# Side-chain substitutions in a minibinder against a Knr4/Smi1-like protein

Our target is a bacterial Knr4/Smi1-like domain-containing protein, possibly a single domain of it.

Target sequence: MKEELMRRIEYFLENHPELKGVPATIKEIAKAEEELQIKLDDDYKEFIKRFGGSYAGIAIHAFSNASSLGNETIIKLTNWCRESFEGDEFSPEINKSLIFSDDGSGNPIAINANGEVVIYYHDSGDKEVLSRSFGSFVEENFAEW

Starting minibinder, 79 residues: GEIYSHTQDGINLTVTIEDPDAEDPDEIVREVYMDDDGDVQIRSVRRNGKTVEFRDAGLTKKQYSYITFITALFRAALN

Computed backbone of the complex, before any changes:
Amino acid sequence: MKEELMRRIEYFLENHPELKGVPATIKEIAKAEEELQIKLDDDYKEFIKRFGGSYAGIAIHAFSNASSLGNETIIKLTNWCRESFEGDEFSPEINKSLIFSDDGSGNPIAINANGEVVIYYHDSGDKEVLSRSFGSFVEENFAEW
Amino acid sequence: GEIYSHTQDGINLTVTIEDPDAEDPDEIVREVYMDDDGDVQIRSVRRNGKTVEFRDAGLTKKQYSYITFITALFRAALN
């Protein structure tokens, strides 16, 4: 993650403390990697270690989310998505992905095994690559309202 | 430029984006409410008075970001 972007997010969350979660611990990250059988993206880990589950242009879930995001952890979101897409064309990809958000209509947003940010549309069965990386995804979507 | 506004009435939130500079009048309205479980539910999304699905509203990243920001503040204020 770019340090200037992280400073912008930090300043924004200082002005909106209700949008900031509790920083993730190394133990929480290790537990999630074991339970989900994936390695978490390095940029995503940097973000949640600093901000936890916070709003930064979009809701970004972790383990201890801001109240504005709800209480769903990435473990719960990922398991729900894997179950919901069982037998679907993209199920193998989803089973190796982390779900950390949605689009406000219940379509899950994931980081796949290649580090790309992808949305899966449950009504049409399509997927769309939103960004090449989590870091770029945050940079592209963050606005200081 | 675009005009961004919102109104809250109890558990109901209306977010409005207007573009007076558009060739035709352009208005996006998202209405949400908080249910008994504390979850935000979409009551409606309209573009120029016509109900559309949120994903089909043709939102720019800036418009989307505003709607989600105000919705997050609304959720926090009710909890």

The site spans target helices bearing Phe12, Glu18, Leu19 and Ser68, neighbouring strands, and loops bearing Tyr55, Gly104 and Trp145. Every structure and every effect on binding here comes from computation, not experiment.

## p.Phe69Leu

We begin with p.Phe69Leu, which underperforms the starting design, our current lead, by a wide margin in silico. Phe69, on the binder's helix, nestles among target Phe12, His16, Leu19, Tyr55 and Trp145. With leucine, no reliable pose emerges. Greasiness alone seems insufficient: this largely aromatic pocket probably suits the phenyl ring's size and flat shape.

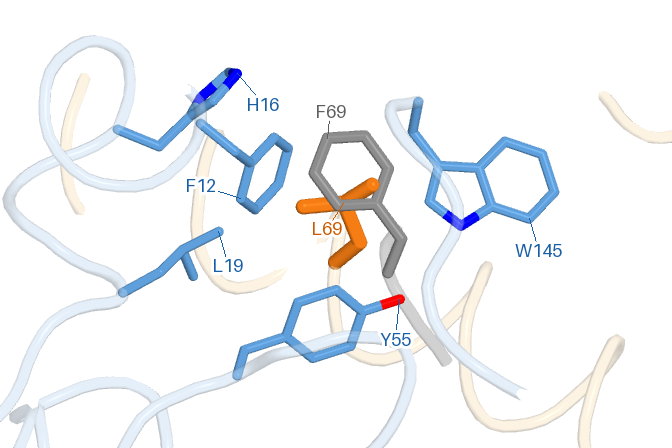
Here p.Phe69Leu sits near target Phe12, Tyr55 and Trp145, with the old side chain gray, the new one orange and target residues blue. In every panel, a dashed line is a polar contact in that particular model; only those that persist from model to model count as bonds in the text.

## p.Tyr4Asp, p.Arg30Asp and p.Arg75Leu

Together, p.Tyr4Asp, p.Arg30Asp and p.Arg75Leu underperform badly in silico. In the current lead, Tyr4 rests on target Trp145, while Arg30 and Arg75 hydrogen-bond to the target backbone at Gly104 and Leu69. The variant cannot be placed confidently, and losing the ring or either donor could be responsible.

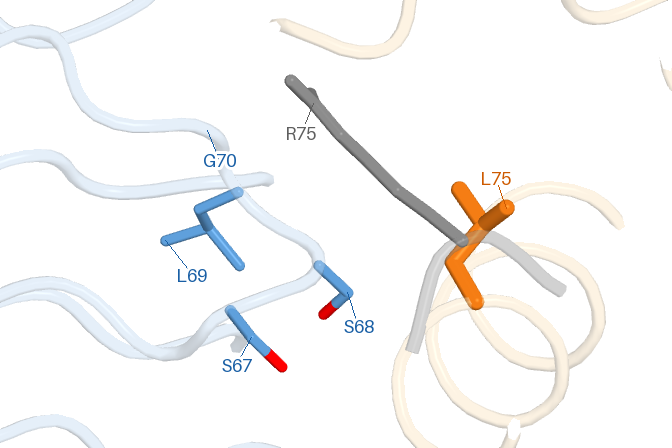
The p.Arg75Leu substitution appears beside target Ser68 and Leu69.

## p.Tyr4Arg and p.Phe69Ile

Pairing p.Tyr4Arg with p.Phe69Ile gives a variant that strongly underperforms in silico. Both original rings, one on the binder's first strand and one on its helix, touch target Trp145. Without them the pose is uncertain, and we cannot divide the blame.

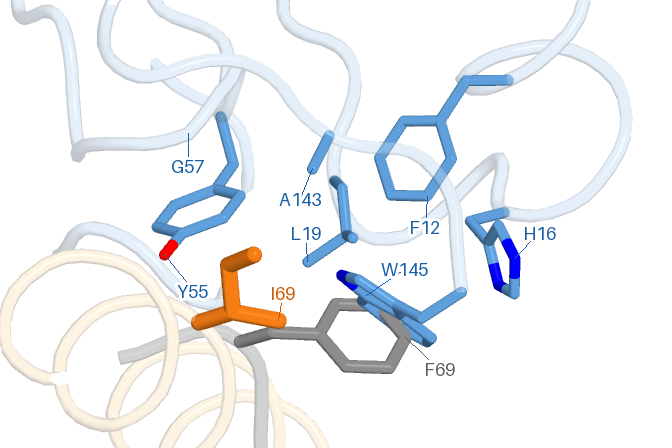
Target Phe12, Tyr55 and Trp145 surround p.Phe69Ile.

## p.Ile42Val, p.Leu73Tyr and p.Ala76Glu

The variant carrying p.Ile42Val, p.Leu73Tyr and p.Ala76Glu underperforms heavily in silico. Binder Ile42 only grazes the target, whereas Leu73 and Ala76 both lean on target Glu18. No dependable pose remains; the added bulk, or one acid facing another, may be the trouble.

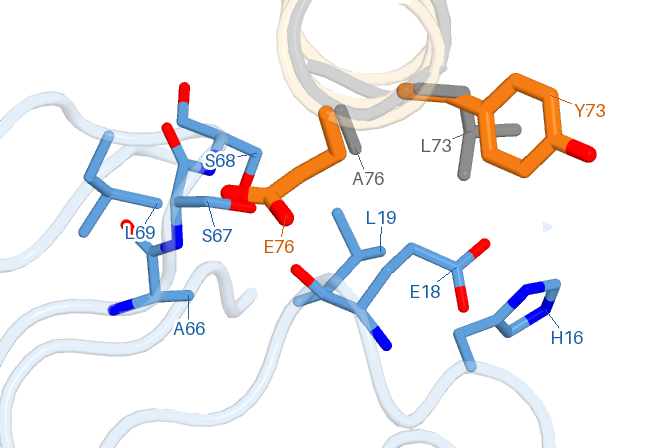
Overlaid on the earlier pose, p.Ala76Glu and p.Leu73Tyr lie near target Glu18, Leu19 and Ser68.

## p.Lys62Arg

On its own, p.Lys62Arg outperforms the current lead in silico. This helix position lies against target Trp145 before and after, so the contacts do not explain the gain, though arginine's flat, charged tip may stack better on tryptophan. This variant becomes the current lead.

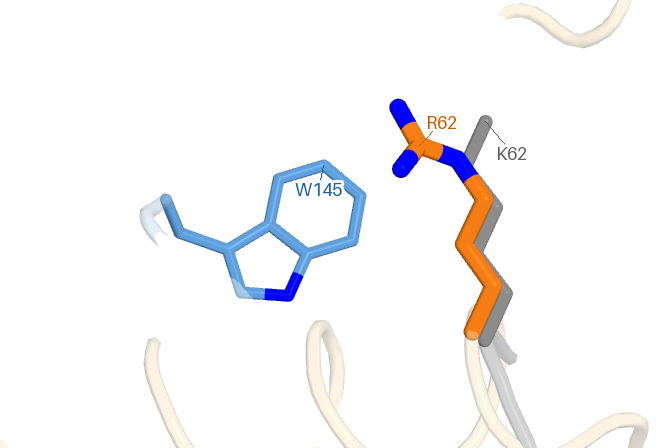
The p.Lys62Arg substitution is drawn with target Trp145.

## p.Phe54Thr and p.Phe69Asn

With p.Phe54Thr and p.Phe69Asn, the design underperforms sharply in silico. Binder Phe54, in a loop, covers target Gly104, and Phe69 fills the aromatic pocket. Small polar replacements plausibly leave both surfaces poorly covered, and no credible complex results.

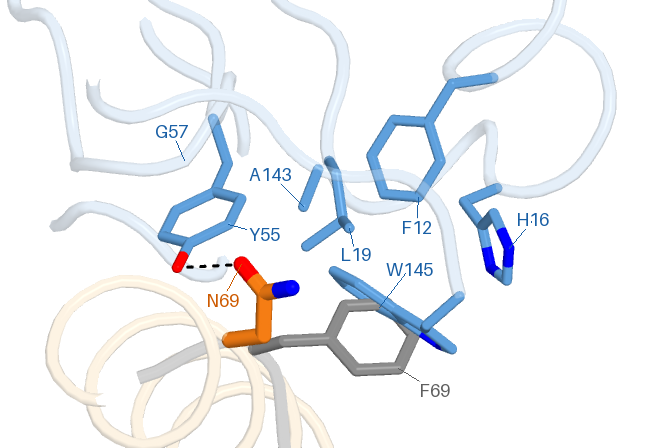
Target Phe12, Leu19 and Tyr55 frame p.Phe69Asn.

## p.Phe54Tyr, p.Phe69Trp and p.Ala72Arg

The combination of p.Phe54Tyr, p.Phe69Trp and p.Ala72Arg greatly underperforms in silico. All three enlarge a side chain, including binder Ala72, which just brushes target Leu19 and Ser68. Crowding could explain why the pose is unresolved, but no substitution is isolated.

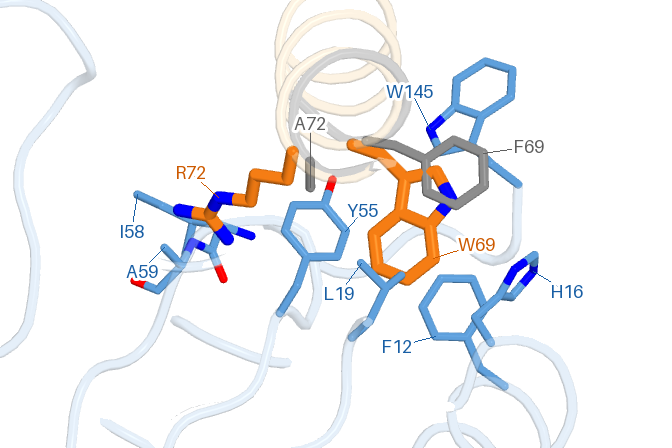
On the earlier pose, p.Phe69Trp and p.Ala72Arg are shown near target Leu19, Tyr55 and Trp145.

## p.Arg55Trp, p.Ser65Glu and p.Leu73His

Next come p.Arg55Trp, p.Ser65Glu and p.Leu73His, which jointly underperform by far in silico. In the current lead, Arg55 touches target Tyr121 and forms a salt bridge with target Asp123, while Ser65 hydrogen-bonds to target Trp145. Glutamate may not fit that spot, and histidine is a more polar partner for target Leu19. The variant has no trustworthy pose to check.

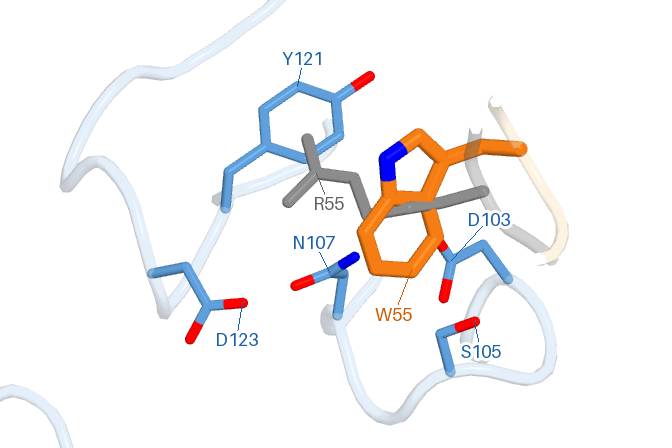
The p.Arg55Trp substitution appears with target Tyr121 and Asp123.

## p.Tyr64His and p.Asn79Gln

Introducing p.Tyr64His and p.Asn79Gln yields a variant that outperforms the current lead in silico. Binder His64 keeps tyrosine's hydrogen bond to the backbone of target Asp103, but sheds its packing there and on target Ile58. At the binder's tail, the longer Gln79 hydrogen-bonds to the backbone of target Ser67, which asparagine scarcely reached.

That reach may help, although binder Phe69 loses a backbone hydrogen bond to target Tyr55, and neither substitution is tested alone. We carry both forward.

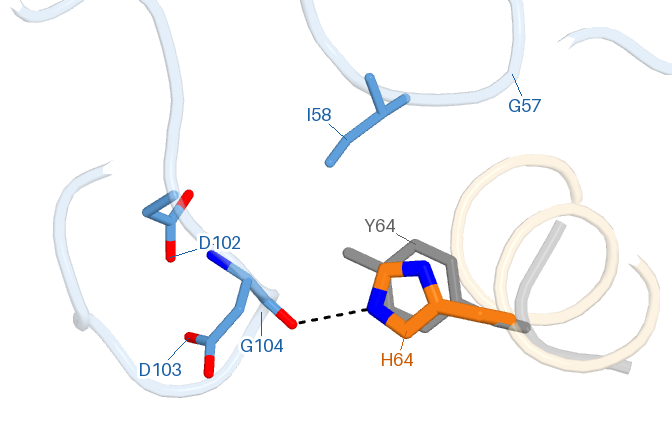
Target Ile58 and Asp103 flank p.Tyr64His.

## p.Arg62Ile, p.Phe69Tyr and p.Ala72Gly

Applied together, p.Arg62Ile, p.Phe69Tyr and p.Ala72Gly underperform severely in silico. The binder loses arginine against target Trp145, gains a hydroxyl at its pocket-filling ring, and takes a helix-loosening glycine. Any of these might account for the doubtful pose.

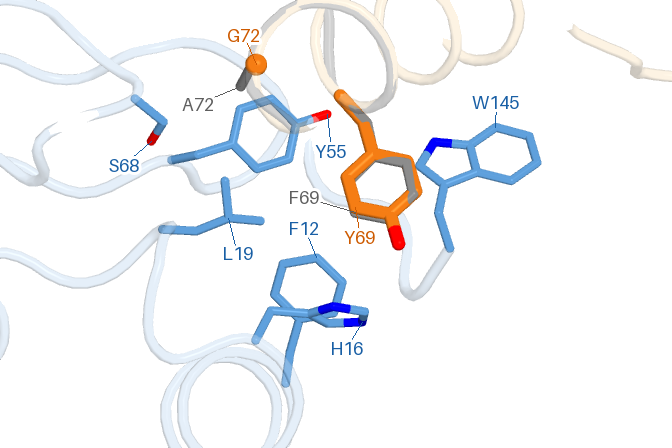
Superposed on the earlier pose, p.Phe69Tyr and p.Ala72Gly appear with target Leu19, Tyr55 and Ser68.

## p.Tyr4Arg

By itself, p.Tyr4Arg underperforms drastically in silico. Binder Tyr4's only partner is target Trp145, yet with arginine the whole complex becomes uncertain. The residue that suits binder position 62 fails here, suggesting that this approach to the tryptophan needs an aromatic ring.

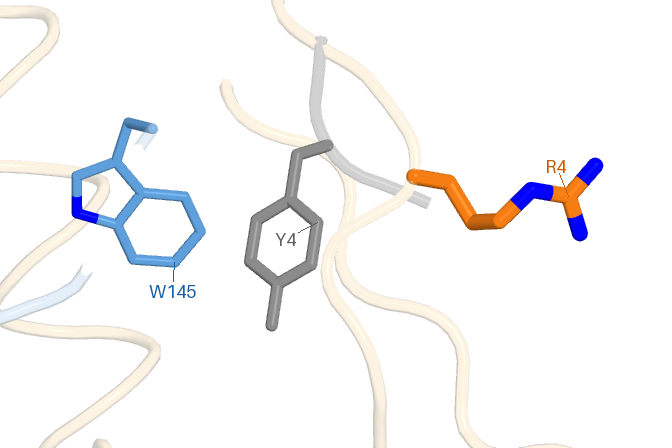
The p.Tyr4Arg substitution is shown beside target Trp145.

## p.Tyr4Ser and p.Leu73Lys

The pair p.Tyr4Ser and p.Leu73Lys substantially underperforms in silico. This time we can inspect a pose. Binder Lys73 keeps leucine's packing, adding a salt bridge to target Glu18 and a hydrogen bond to target His16. But binder Ser4 has no lasting contact, and binder Ala76 leaves target Ser68. The new polar bonds apparently cannot offset the losses, the missing ring being a likely culprit.

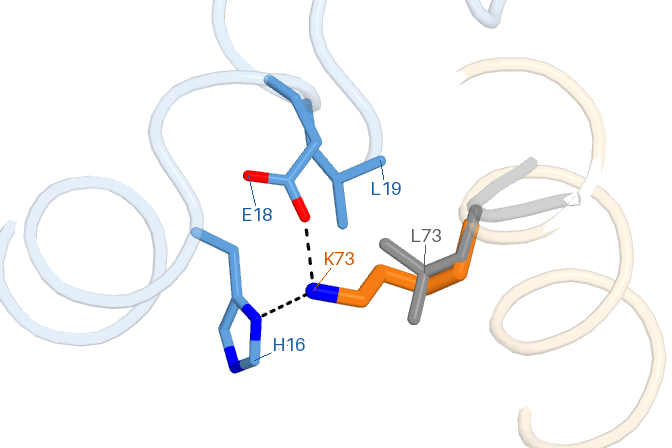
Target His16, Glu18 and Leu19 surround p.Leu73Lys.

## p.Arg43Ala, p.Ser44Asn and p.Arg55Phe

The loop substitutions p.Arg43Ala, p.Ser44Asn and p.Arg55Phe together outperform the current lead by a wide margin in silico. Where binder Arg55 rested on target Tyr121, Phe55 settles among target Ile58, Asp103, Ile109, Ile119, Leu130 and Phe137. That mostly hydrophobic patch should welcome an uncharged ring. Binder positions 43 and 44 previously made no stable contact; now Ala43 skims target Ser105 and Asn44 hydrogen-bonds to it.

Elsewhere, binder Ile42 comes to rest on target Gly104 as binder Phe54 leaves it, and binder Lys61 loses its salt bridge to target Glu140. Phe55 is the tempting explanation, but the credit is shared, and all three enter the current lead.

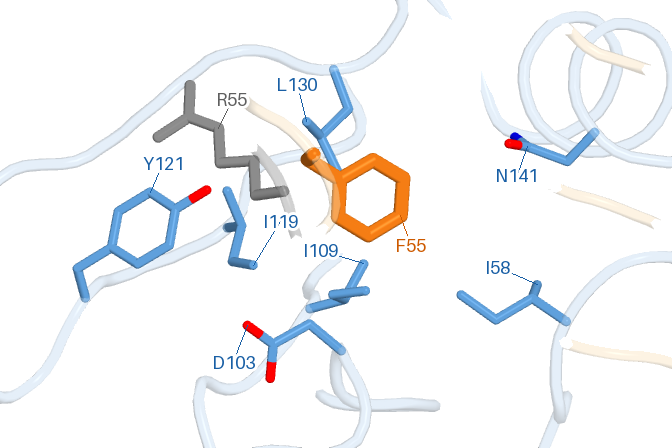
With the old binder laid onto the new pose, p.Arg55Phe appears among target Ile58, Ile109, Ile119 and Leu130.

## p.Arg30Glu, p.Phe55Met and p.Leu73Phe

Combining p.Arg30Glu, p.Phe55Met and p.Leu73Phe produces a variant that underperforms markedly in silico. Binder Arg30 now hydrogen-bonds to the backbone of target Asp103, a donor role glutamate cannot fill. Methionine may fit the hydrophobic patch less snugly, and phenylalanine may crowd target Leu19. No convincing pose survives to distinguish these ideas.

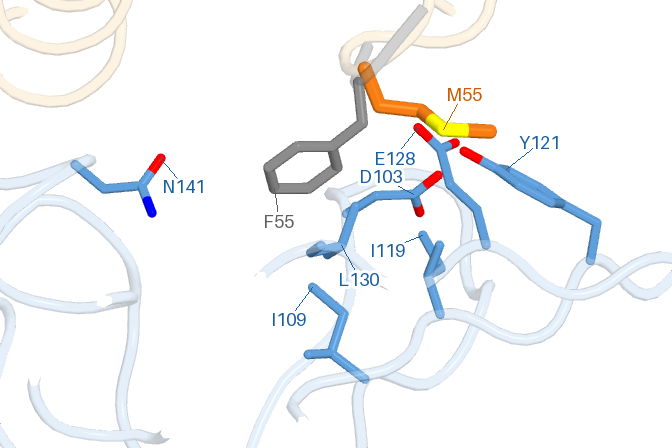
Mapped onto the earlier pose, p.Phe55Met lies near target Ile109, Ile119 and Leu130.

## p.Asp56Ser and p.Tyr66Val

In silico, p.Asp56Ser with p.Tyr66Val underperforms considerably. Serine removes a like-charge pairing between the binder's loop and target Glu128, which sounds helpful. Valine, however, removes a helix ring that lies on target Trp145. That loss may dominate, though the pose is too uncertain to tell.

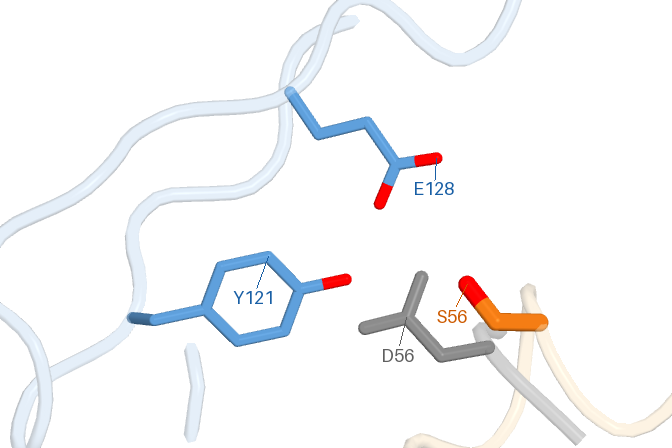
The p.Asp56Ser substitution is drawn with target Tyr121 and Glu128.

## p.Ile42Asp and p.Phe69Lys

The variant with p.Ile42Asp and p.Phe69Lys falls far behind, underperforming in silico. Charges replace hydrophobic side chains against target Gly104 and in the aromatic pocket. Burying either is probably costly, and no reliable arrangement is found.

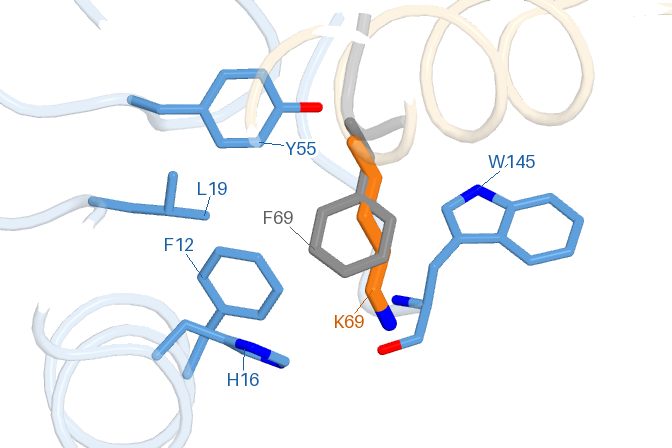
Placed on the earlier pose, p.Phe69Lys faces target Phe12, Tyr55 and Trp145.

## p.Phe54Ile, p.Thr68Ile and p.Ala76Arg

As a set, p.Phe54Ile, p.Thr68Ile and p.Ala76Arg strongly underperform in silico. Binder Ile68 packs against target Tyr55 and Ile58, but lacks threonine's hydrogen bonds to that tyrosine and the target Gly57 backbone. Binder Ile54 picks up target Ser105, while binder Arg76 keeps target Glu18 but loses target Ser68.

The pose shifts, and binder Arg30, Ile42 and Asn44 lose their hold on the target's Asp103–Ser105 loop. The threonine hydroxyl may help keep the helix in register.

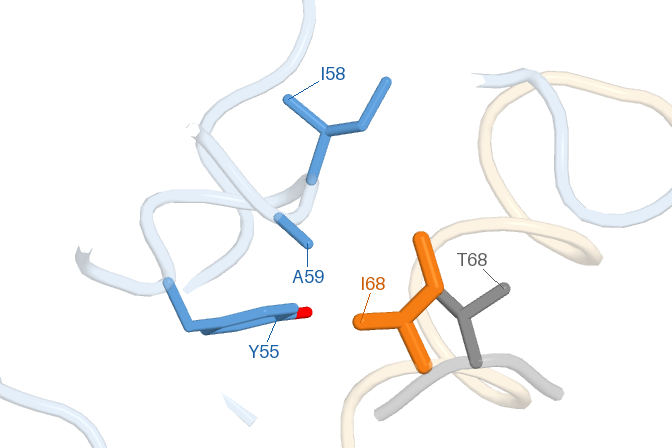
With the old binder superposed on the new pose, p.Thr68Ile appears beside target Tyr55 and Ile58.

## p.Ile42Tyr

The single substitution p.Ile42Tyr underperforms steeply in silico. Ile42, on the binder's fourth strand, sits against target Gly104, and tyrosine leaves the binder without a well-defined placement. Isoleucine's particular shape may matter, either against this loop or within the binder's own sheet.

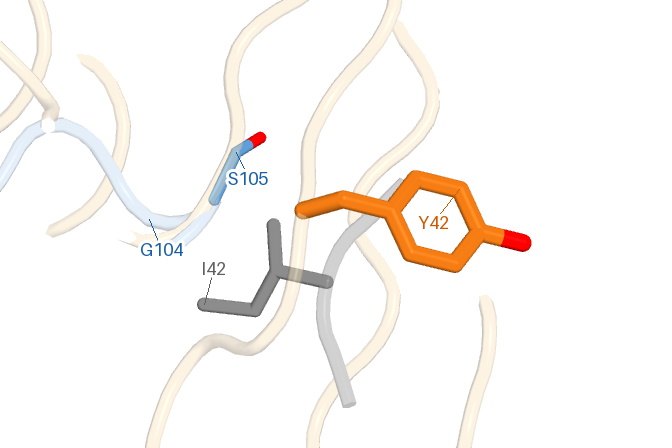
Overlaid on the earlier pose, p.Ile42Tyr is shown near target Gly104 and Ser105.

## The resulting design

The best design carries p.Arg43Ala, p.Ser44Asn, p.Arg55Phe, p.Lys62Arg, p.Tyr64His and p.Asn79Gln. It far outperforms the start in silico, with a confidently predicted interface.

Final sequence: GEIYSHTQDGINLTVTIEDPDAEDPDEIVREVYMDDDGDVQIANVRRNGKTVEFFDAGLTKRQHSYITFITALFRAALQ

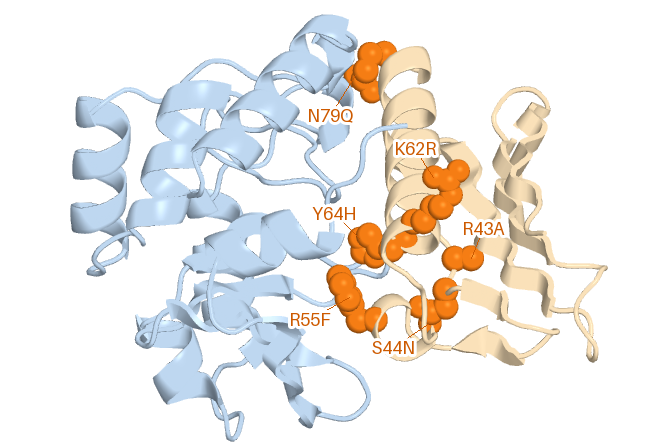
The final complex shows the target in pale blue, the binder in pale orange and the substituted side chains as orange spheres.

## What this target wants

The predictions favor phenylalanine at binder position 69, in the pocket lined by target Phe12, Leu19 and Tyr55. Around target Trp145, they favor binder Tyr4 and arginine over lysine at position 62. They also favor keeping binder Ile42 against target Gly104. Single substitutions support these choices.

From combined substitutions, they more tentatively favor binder Phe55 in the patch around target Ile109 and Leu130, Tyr66 on the tryptophan, and Leu73 on target Leu19. Hydrogen bonds from binder Arg30, Asn44, Ser65, Thr68 and Arg75 surround these anchors, with His64 and Gln79 also retained.

What we should avoid, by these predictions, is trading the anchoring rings for aliphatic or charged side chains, enlarging closely fitted residues, or sacrificing established packing for extra polar bonds.